# Side-chain changes in a minibinder against ribosome-binding factor A

The site considered here on ribosome-binding factor A of Rhodopseudomonas palustris poses a problem of mixed chemistry. Its loops present hydrophobic side chains and polar backbone groups amid acidic and basic residues, so a binder has to cover nonpolar surface without burying polar groups unpaired.

Target sequence: MSRQHQKSSPPGGSTRSLRVGELIRHAVAEILAQGGVHDPVLESHLVTVPEVRMSPDLKLATIYVMPLGGRDEKLVIDALEHHKRFLRGEIAHRVNLKFAPELRFRIDERFAEAERIDKLLRSPAVQKDLEPNSDQD

Starting minibinder, 69 residues: MDAKEMTPKDFLEIALFYLKQSKQFAKTNPKLGELYYIIAEQLIFVVRARFTEEEVKEVLEEIEEADKQ

At the start, the binder's second helix supplies most of the interface, its first helix meets target Leu46 and Leu68, and its N-terminal loop lies along target Ser44 to Leu46. Every structure and effect on binding described here comes from computation, with none measured in the laboratory. Each trial mutates the best design so far, called the reference, and is compared with it.

## Trial 1: Y18M

Y18M leaves predicted binding about the same. Tyr18, in the binder's first helix, rests against target Leu68, whereas methionine only grazes it. The ring's contact therefore seems to contribute little, and the starting design remains the reference.

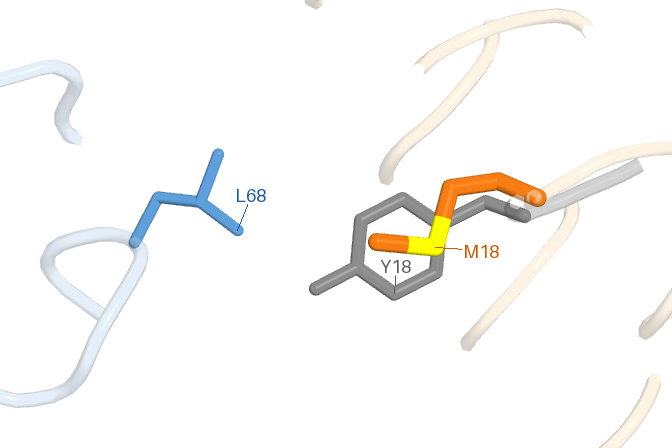
Y18M beside target Leu68, with the old side chain in gray, the new one in orange and the target in blue. The close-ups each come from a single predicted structure, whose polar contacts are dashed; some don't hold up in repeat predictions, and the text doesn't count them.

## Trial 2: D2G

D2G is predicted to impair binding and is dropped. Asp2, in the binder's N-terminal loop, lies against target Ser44, while the glycine variant cannot be placed reliably on the target. Removing the side chain may sacrifice that contact and loosen the loop.

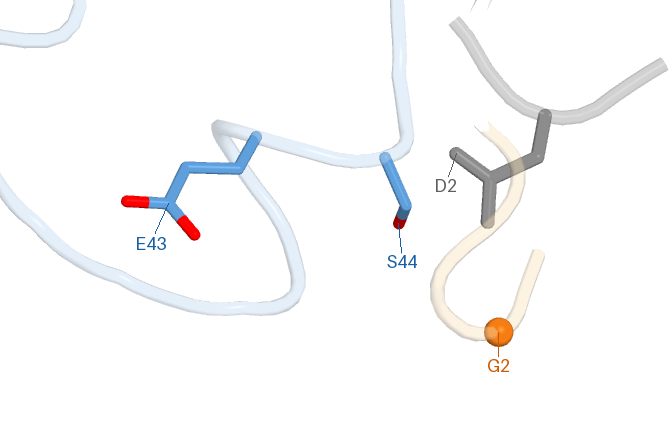
D2G, overlaid on the earlier design's pose, with target Glu43 and Ser44.

## Trial 3: K4R and Y18F

Together, K4R and Y18F come out ahead in the prediction. In the binder's loop, Lys4 only brushes target Glu43, but arginine settles against both Glu43 and Ser44. Binder Phe18 lacks the steady contact that tyrosine makes with target Leu68, and as the pose shifts, binder Ile39 trades target Phe111 for Leu68. Arginine's broad guanidinium group may help, although the two effects cannot be separated. Both mutations are carried forward.

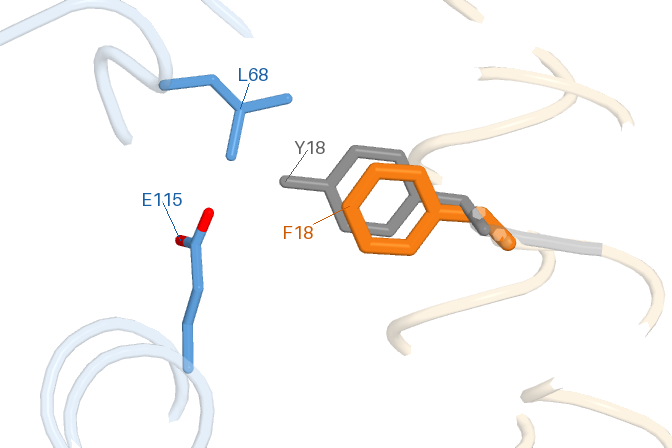
Y18F with target Leu68 and Glu115.

## Trial 4: L32M

The L32M variant is predicted to bind more tightly and becomes the reference. Leu32, in the binder's second helix, has no lasting partner, whereas methionine reaches target Arg110 and Phe111. Its flexible, unbranched chain plausibly fits better against the aromatic ring and the arginine's aliphatic stem. The pose also adjusts, bringing binder Phe18, Leu35 and Tyr36 onto target Leu68, Arg110 and Phe111, respectively, while binder Ile39 leaves Leu68.

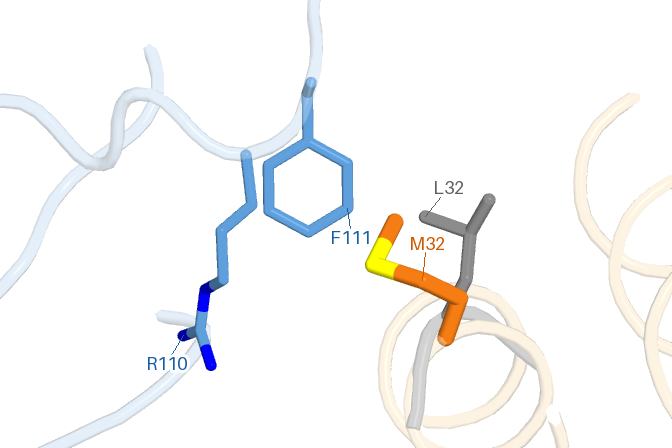
L32M with target Arg110 and Phe111, the old binder overlaid on the new pose.

## Trial 5: E61A

E61A is computed to be roughly neutral and is not kept. Neither glutamate nor alanine at this position in the binder's third helix engages the target, which is consistent with the result.

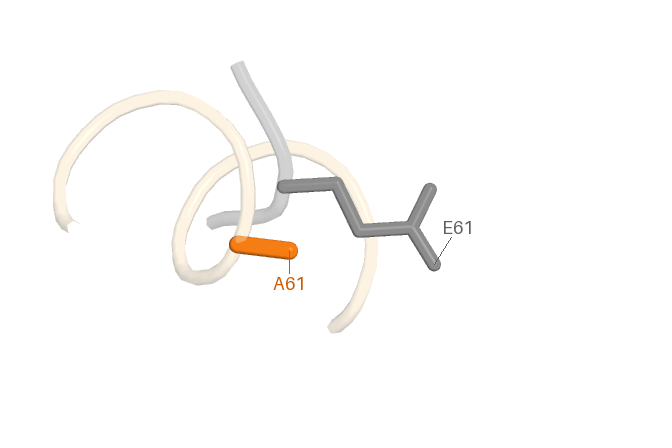
E61A, the old binder overlaid on the new pose, with no target residue near enough to draw.

## Trial 6: E13K and I14A

The pair E13K and I14A scores below the reference and is discarded. In the binder's first helix, position 13 has no steady target contact with either side chain. Ile14 presses on target Leu121, which alanine scarcely reaches, and in the altered pose binder Met32 loses target Phe111. Reduced hydrophobic packing is a likely cause, but the charge reversal may also contribute.

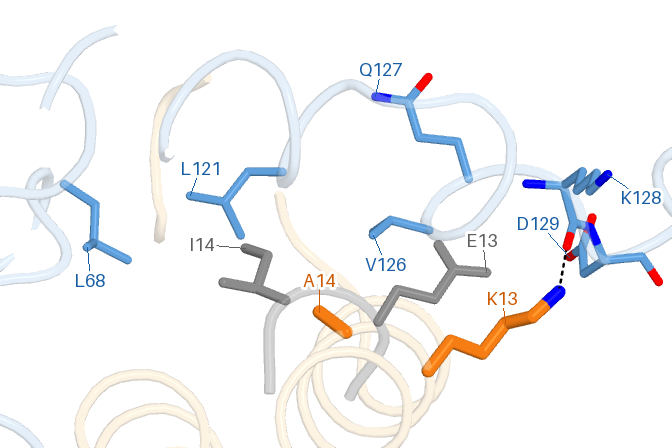
E13K and I14A with target Leu68, Leu121, Val126, Gln127, Lys128 and Asp129.

## Trial 7: Q24I and Q42A

Combining Q24I with Q42A is predicted to impair binding severely, and neither is retained. Gln24, in the binder's first helix, makes no steady target contact. Gln42, in the second, fits against target Ala29 and Val49 and hydrogen-bonds to the Val49 backbone. The variant has no dependable pose. The old contacts point toward Q42A, but this trial alone cannot assign the loss.

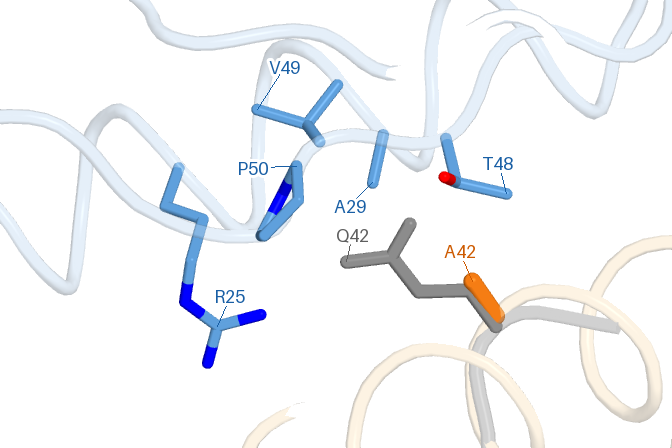
Q42A, overlaid on the earlier design's pose, with target Arg25, Ala29, Thr48, Val49 and Pro50.

## Trial 8: Q42A

Q42A alone comes out far behind in the prediction and is rejected. The pose is again uncertain, so this mutation suffices for a large loss without Q24I. Glutamine probably anchors the helix by pairing its amide with the backbone of target Val49, which alanine's methyl group cannot do.

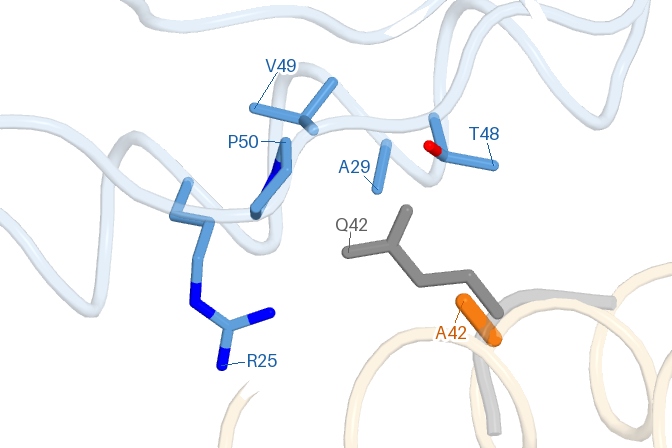
The single mutation Q42A on the earlier design's pose, with target Arg25, Ala29, Thr48, Val49 and Pro50.

## Trial 9: A3L

A3L is computed to be unfavorable, so alanine stays. Binder Ala3 nestles against target Ser44, His45 and Leu46 and forms a backbone-to-backbone hydrogen bond with Ser44. Leucine touches the same residues but loses the bond, and the shifted pose takes binder Met6 and Phe11 off Leu46. Despite new contacts elsewhere, the added bulk may hold the two backbones too far apart.

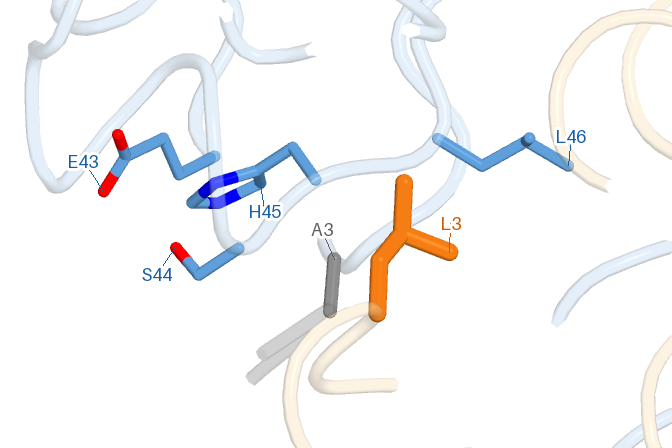
A3L with target Glu43, Ser44, His45 and Leu46.

## Trial 10: A3W and Q69W

With A3W and Q69W, the design is predicted to bind more weakly, and the reference stands. Binder Trp3 extends to target Leu68 and Leu121 but gives up Ser44, including the hydrogen bond, while its loop neighbors Asp2 and Arg4 also lose contacts. The binder's C-terminal position 69 has no steady target partner before or after. Displacement of the loop is the likelier explanation, though neither mutation is tested alone.

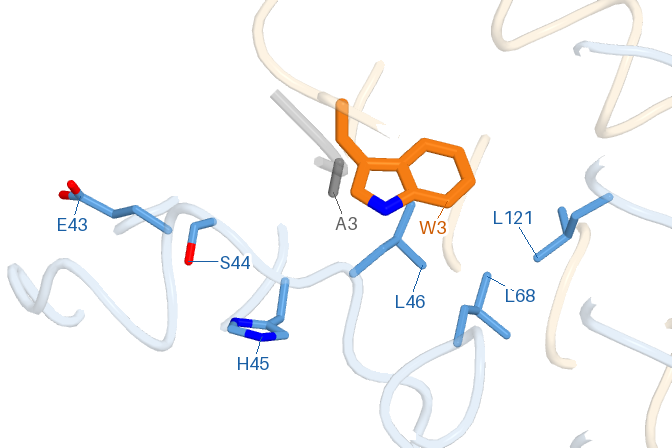
A3W with target Glu43, Ser44, His45, Leu46, Leu68 and Leu121.

## Trial 11: D2S

D2S scores far below the reference and is set aside. Serine does not maintain aspartate's contact with target Ser44, and binder Ala3 and Arg4 also lose their packing there as the pose moves. Taken with D2G, this suggests that aspartate helps organize the loop in a way that these smaller, uncharged residues do not.

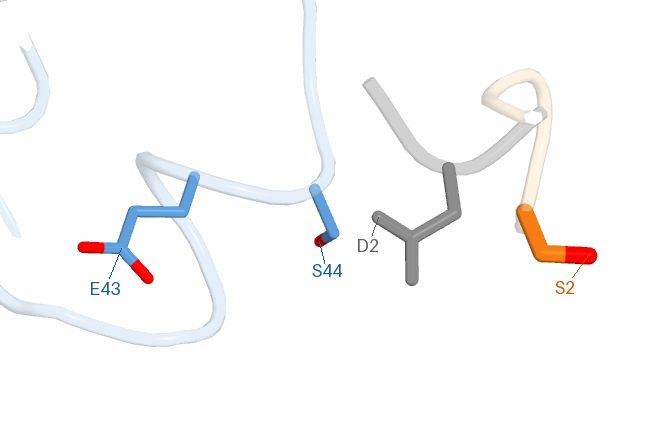
D2S with target Glu43 and Ser44.

## Trial 12: A3E

A3E comes out behind in the prediction and is not adopted. Glutamate merely skims target Ser44 and Leu121, the backbone hydrogen bond disappears, and binder Arg4 loses target Glu43. Repulsion from Glu43 is possible, but size better explains why leucine, tryptophan and glutamate all forfeit the same bond.

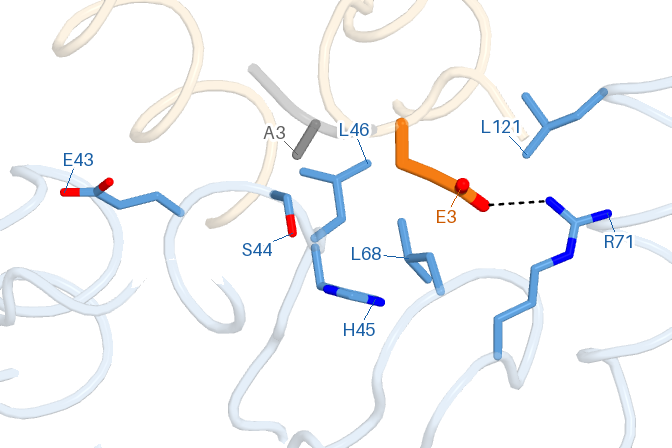
A3E with target Glu43, Ser44, His45, Leu46, Leu68, Arg71 and Leu121.

## Trial 13: L43F

L43F is predicted to impair binding, leaving the reference unchanged. In the binder's second helix, both leucine and phenylalanine contact target Leu46 and Leu68. With the ring present, however, the pose shifts: binder Met6 and Phe11 lose Leu46, and Phe18 loses Leu68. The larger side chain may act as a wedge.

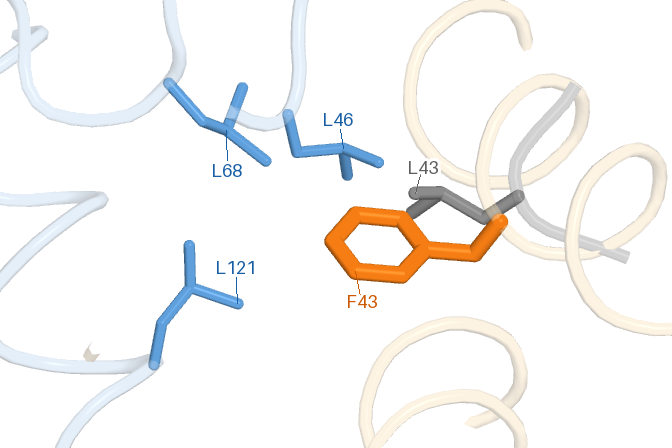
L43F with target Leu46, Leu68 and Leu121.

## Trial 14: R50F

R50F is computed to be strongly unfavorable and is discarded. Arg50, in the binder's second helix, makes only glancing contact with target Ala33, yet the phenylalanine variant yields no trustworthy pose. The contacts do not explain so large an effect.

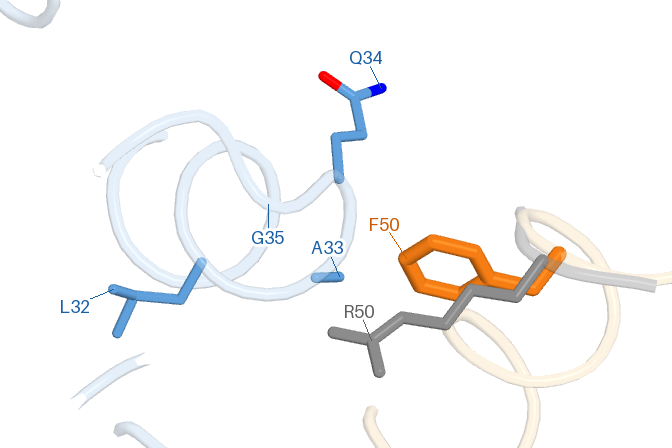
R50F, overlaid on the earlier design's pose, with target Leu32, Ala33, Gln34 and Gly35.

## Trial 15: L43T

L43T scores above the reference and is carried forward. Threonine touches target Leu46 and Thr48 only lightly, replacing leucine's packing against Leu46 and Leu68, and binder Ala3 and Met6 also lose Leu46. Added contact thus cannot account for the gain. Given the phenylalanine result, a smaller side chain may relieve crowding.

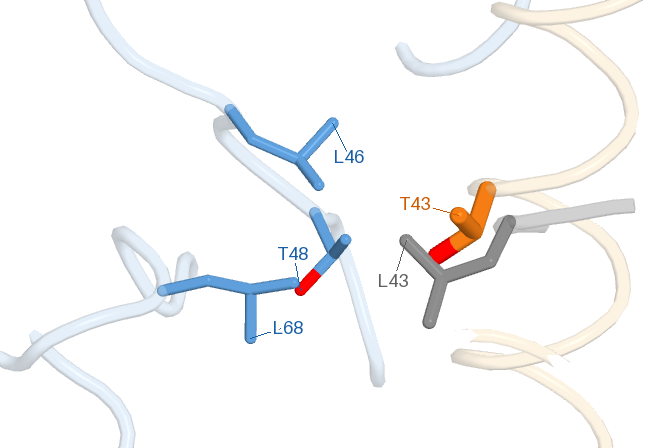
L43T with target Leu46, Thr48 and Leu68.

## Trial 16: A40K

A40K is predicted to improve binding greatly and enters the reference. Neither alanine nor lysine at this position in the binder's second helix contacts the target steadily, and nearby binder Ile38 loses target Pro50. The contacts leave the gain unexplained, though an effect on the binder's fold or overall charge is conceivable.

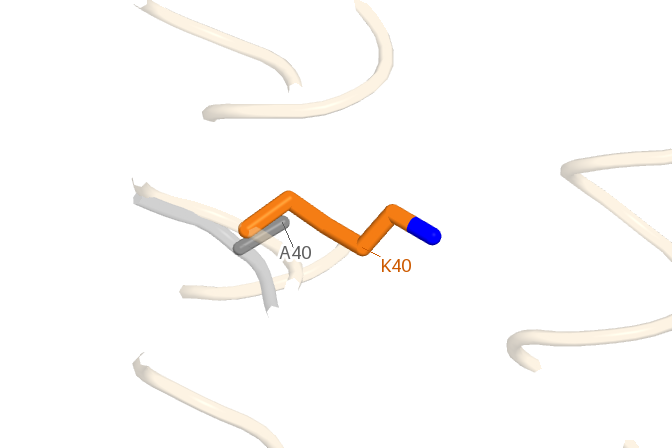
A40K, with no target residue near enough to draw.

## Trial 17: Q21K

Q21K comes out about level in the prediction and is not kept. Gln21, in the binder's first helix, hardly meets target Glu113, whereas lysine forms a salt bridge with target Glu115. Binder Phe25 and Tyr36 also gain contacts, while Phe17 loses target Ile117. That loss and the cost of desolvating the charges may offset the new interactions.

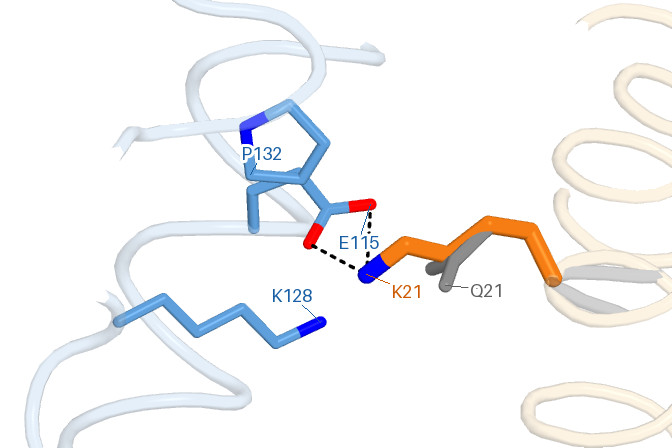
Q21K with target Glu115, Lys128 and Pro132, the old binder overlaid on the new pose.

## The final design and what the target favors

The best design is that of trial 16. It carries K4R, Y18F, L32M, A40K and L43T and is predicted to bind far more tightly than the starting design, with a confidently modelled interface.

Final sequence: MDAREMTPKDFLEIALFFLKQSKQFAKTNPKMGELYYIIKEQTIFVVRARFTEEEVKEVLEEIEEADKQ

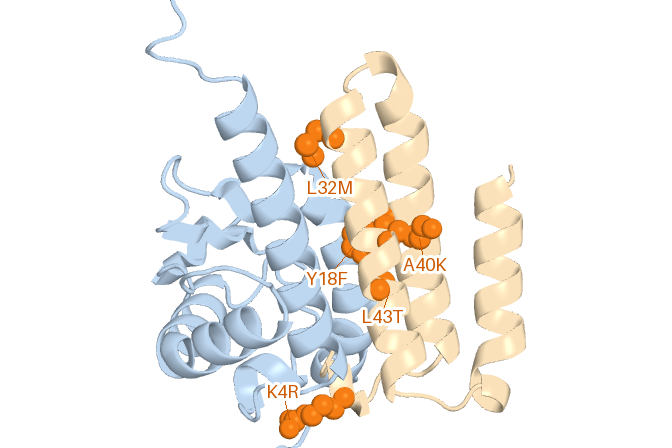
The final complex, with the target in pale blue, the binder in pale orange and side chains that differ from the start as orange spheres.

The predictions favor a binder with two hydrogen-bonded anchors: glutamine at position 42, reaching the backbone of target Val49, and a small alanine at position 3, pairing backbones with target Ser44. Aspartate is preferred at position 2. Arginine at 4 and phenylalanine at 18 are supported only as a pair.

Around these anchors, the models favor hydrophobic coverage. Binder Met32 joins Leu35, Tyr36 and Ile39 on target Phe111, while binder Ile14 spans target Leu46, Leu68 and Leu121. At binder position 43, compact threonine is preferred to leucine. Lysine at 40 and arginine at 50 are also favored, for reasons the contacts do not reveal.

The predictions argue against shortening binder Gln42 or Asp2, enlarging Ala3, placing phenylalanine at 43 or 50 and, less certainly, trimming Ile14. On this target, they favor side chains that preserve the backbone hydrogen bonds and cover the hydrophobic surface without crowding it.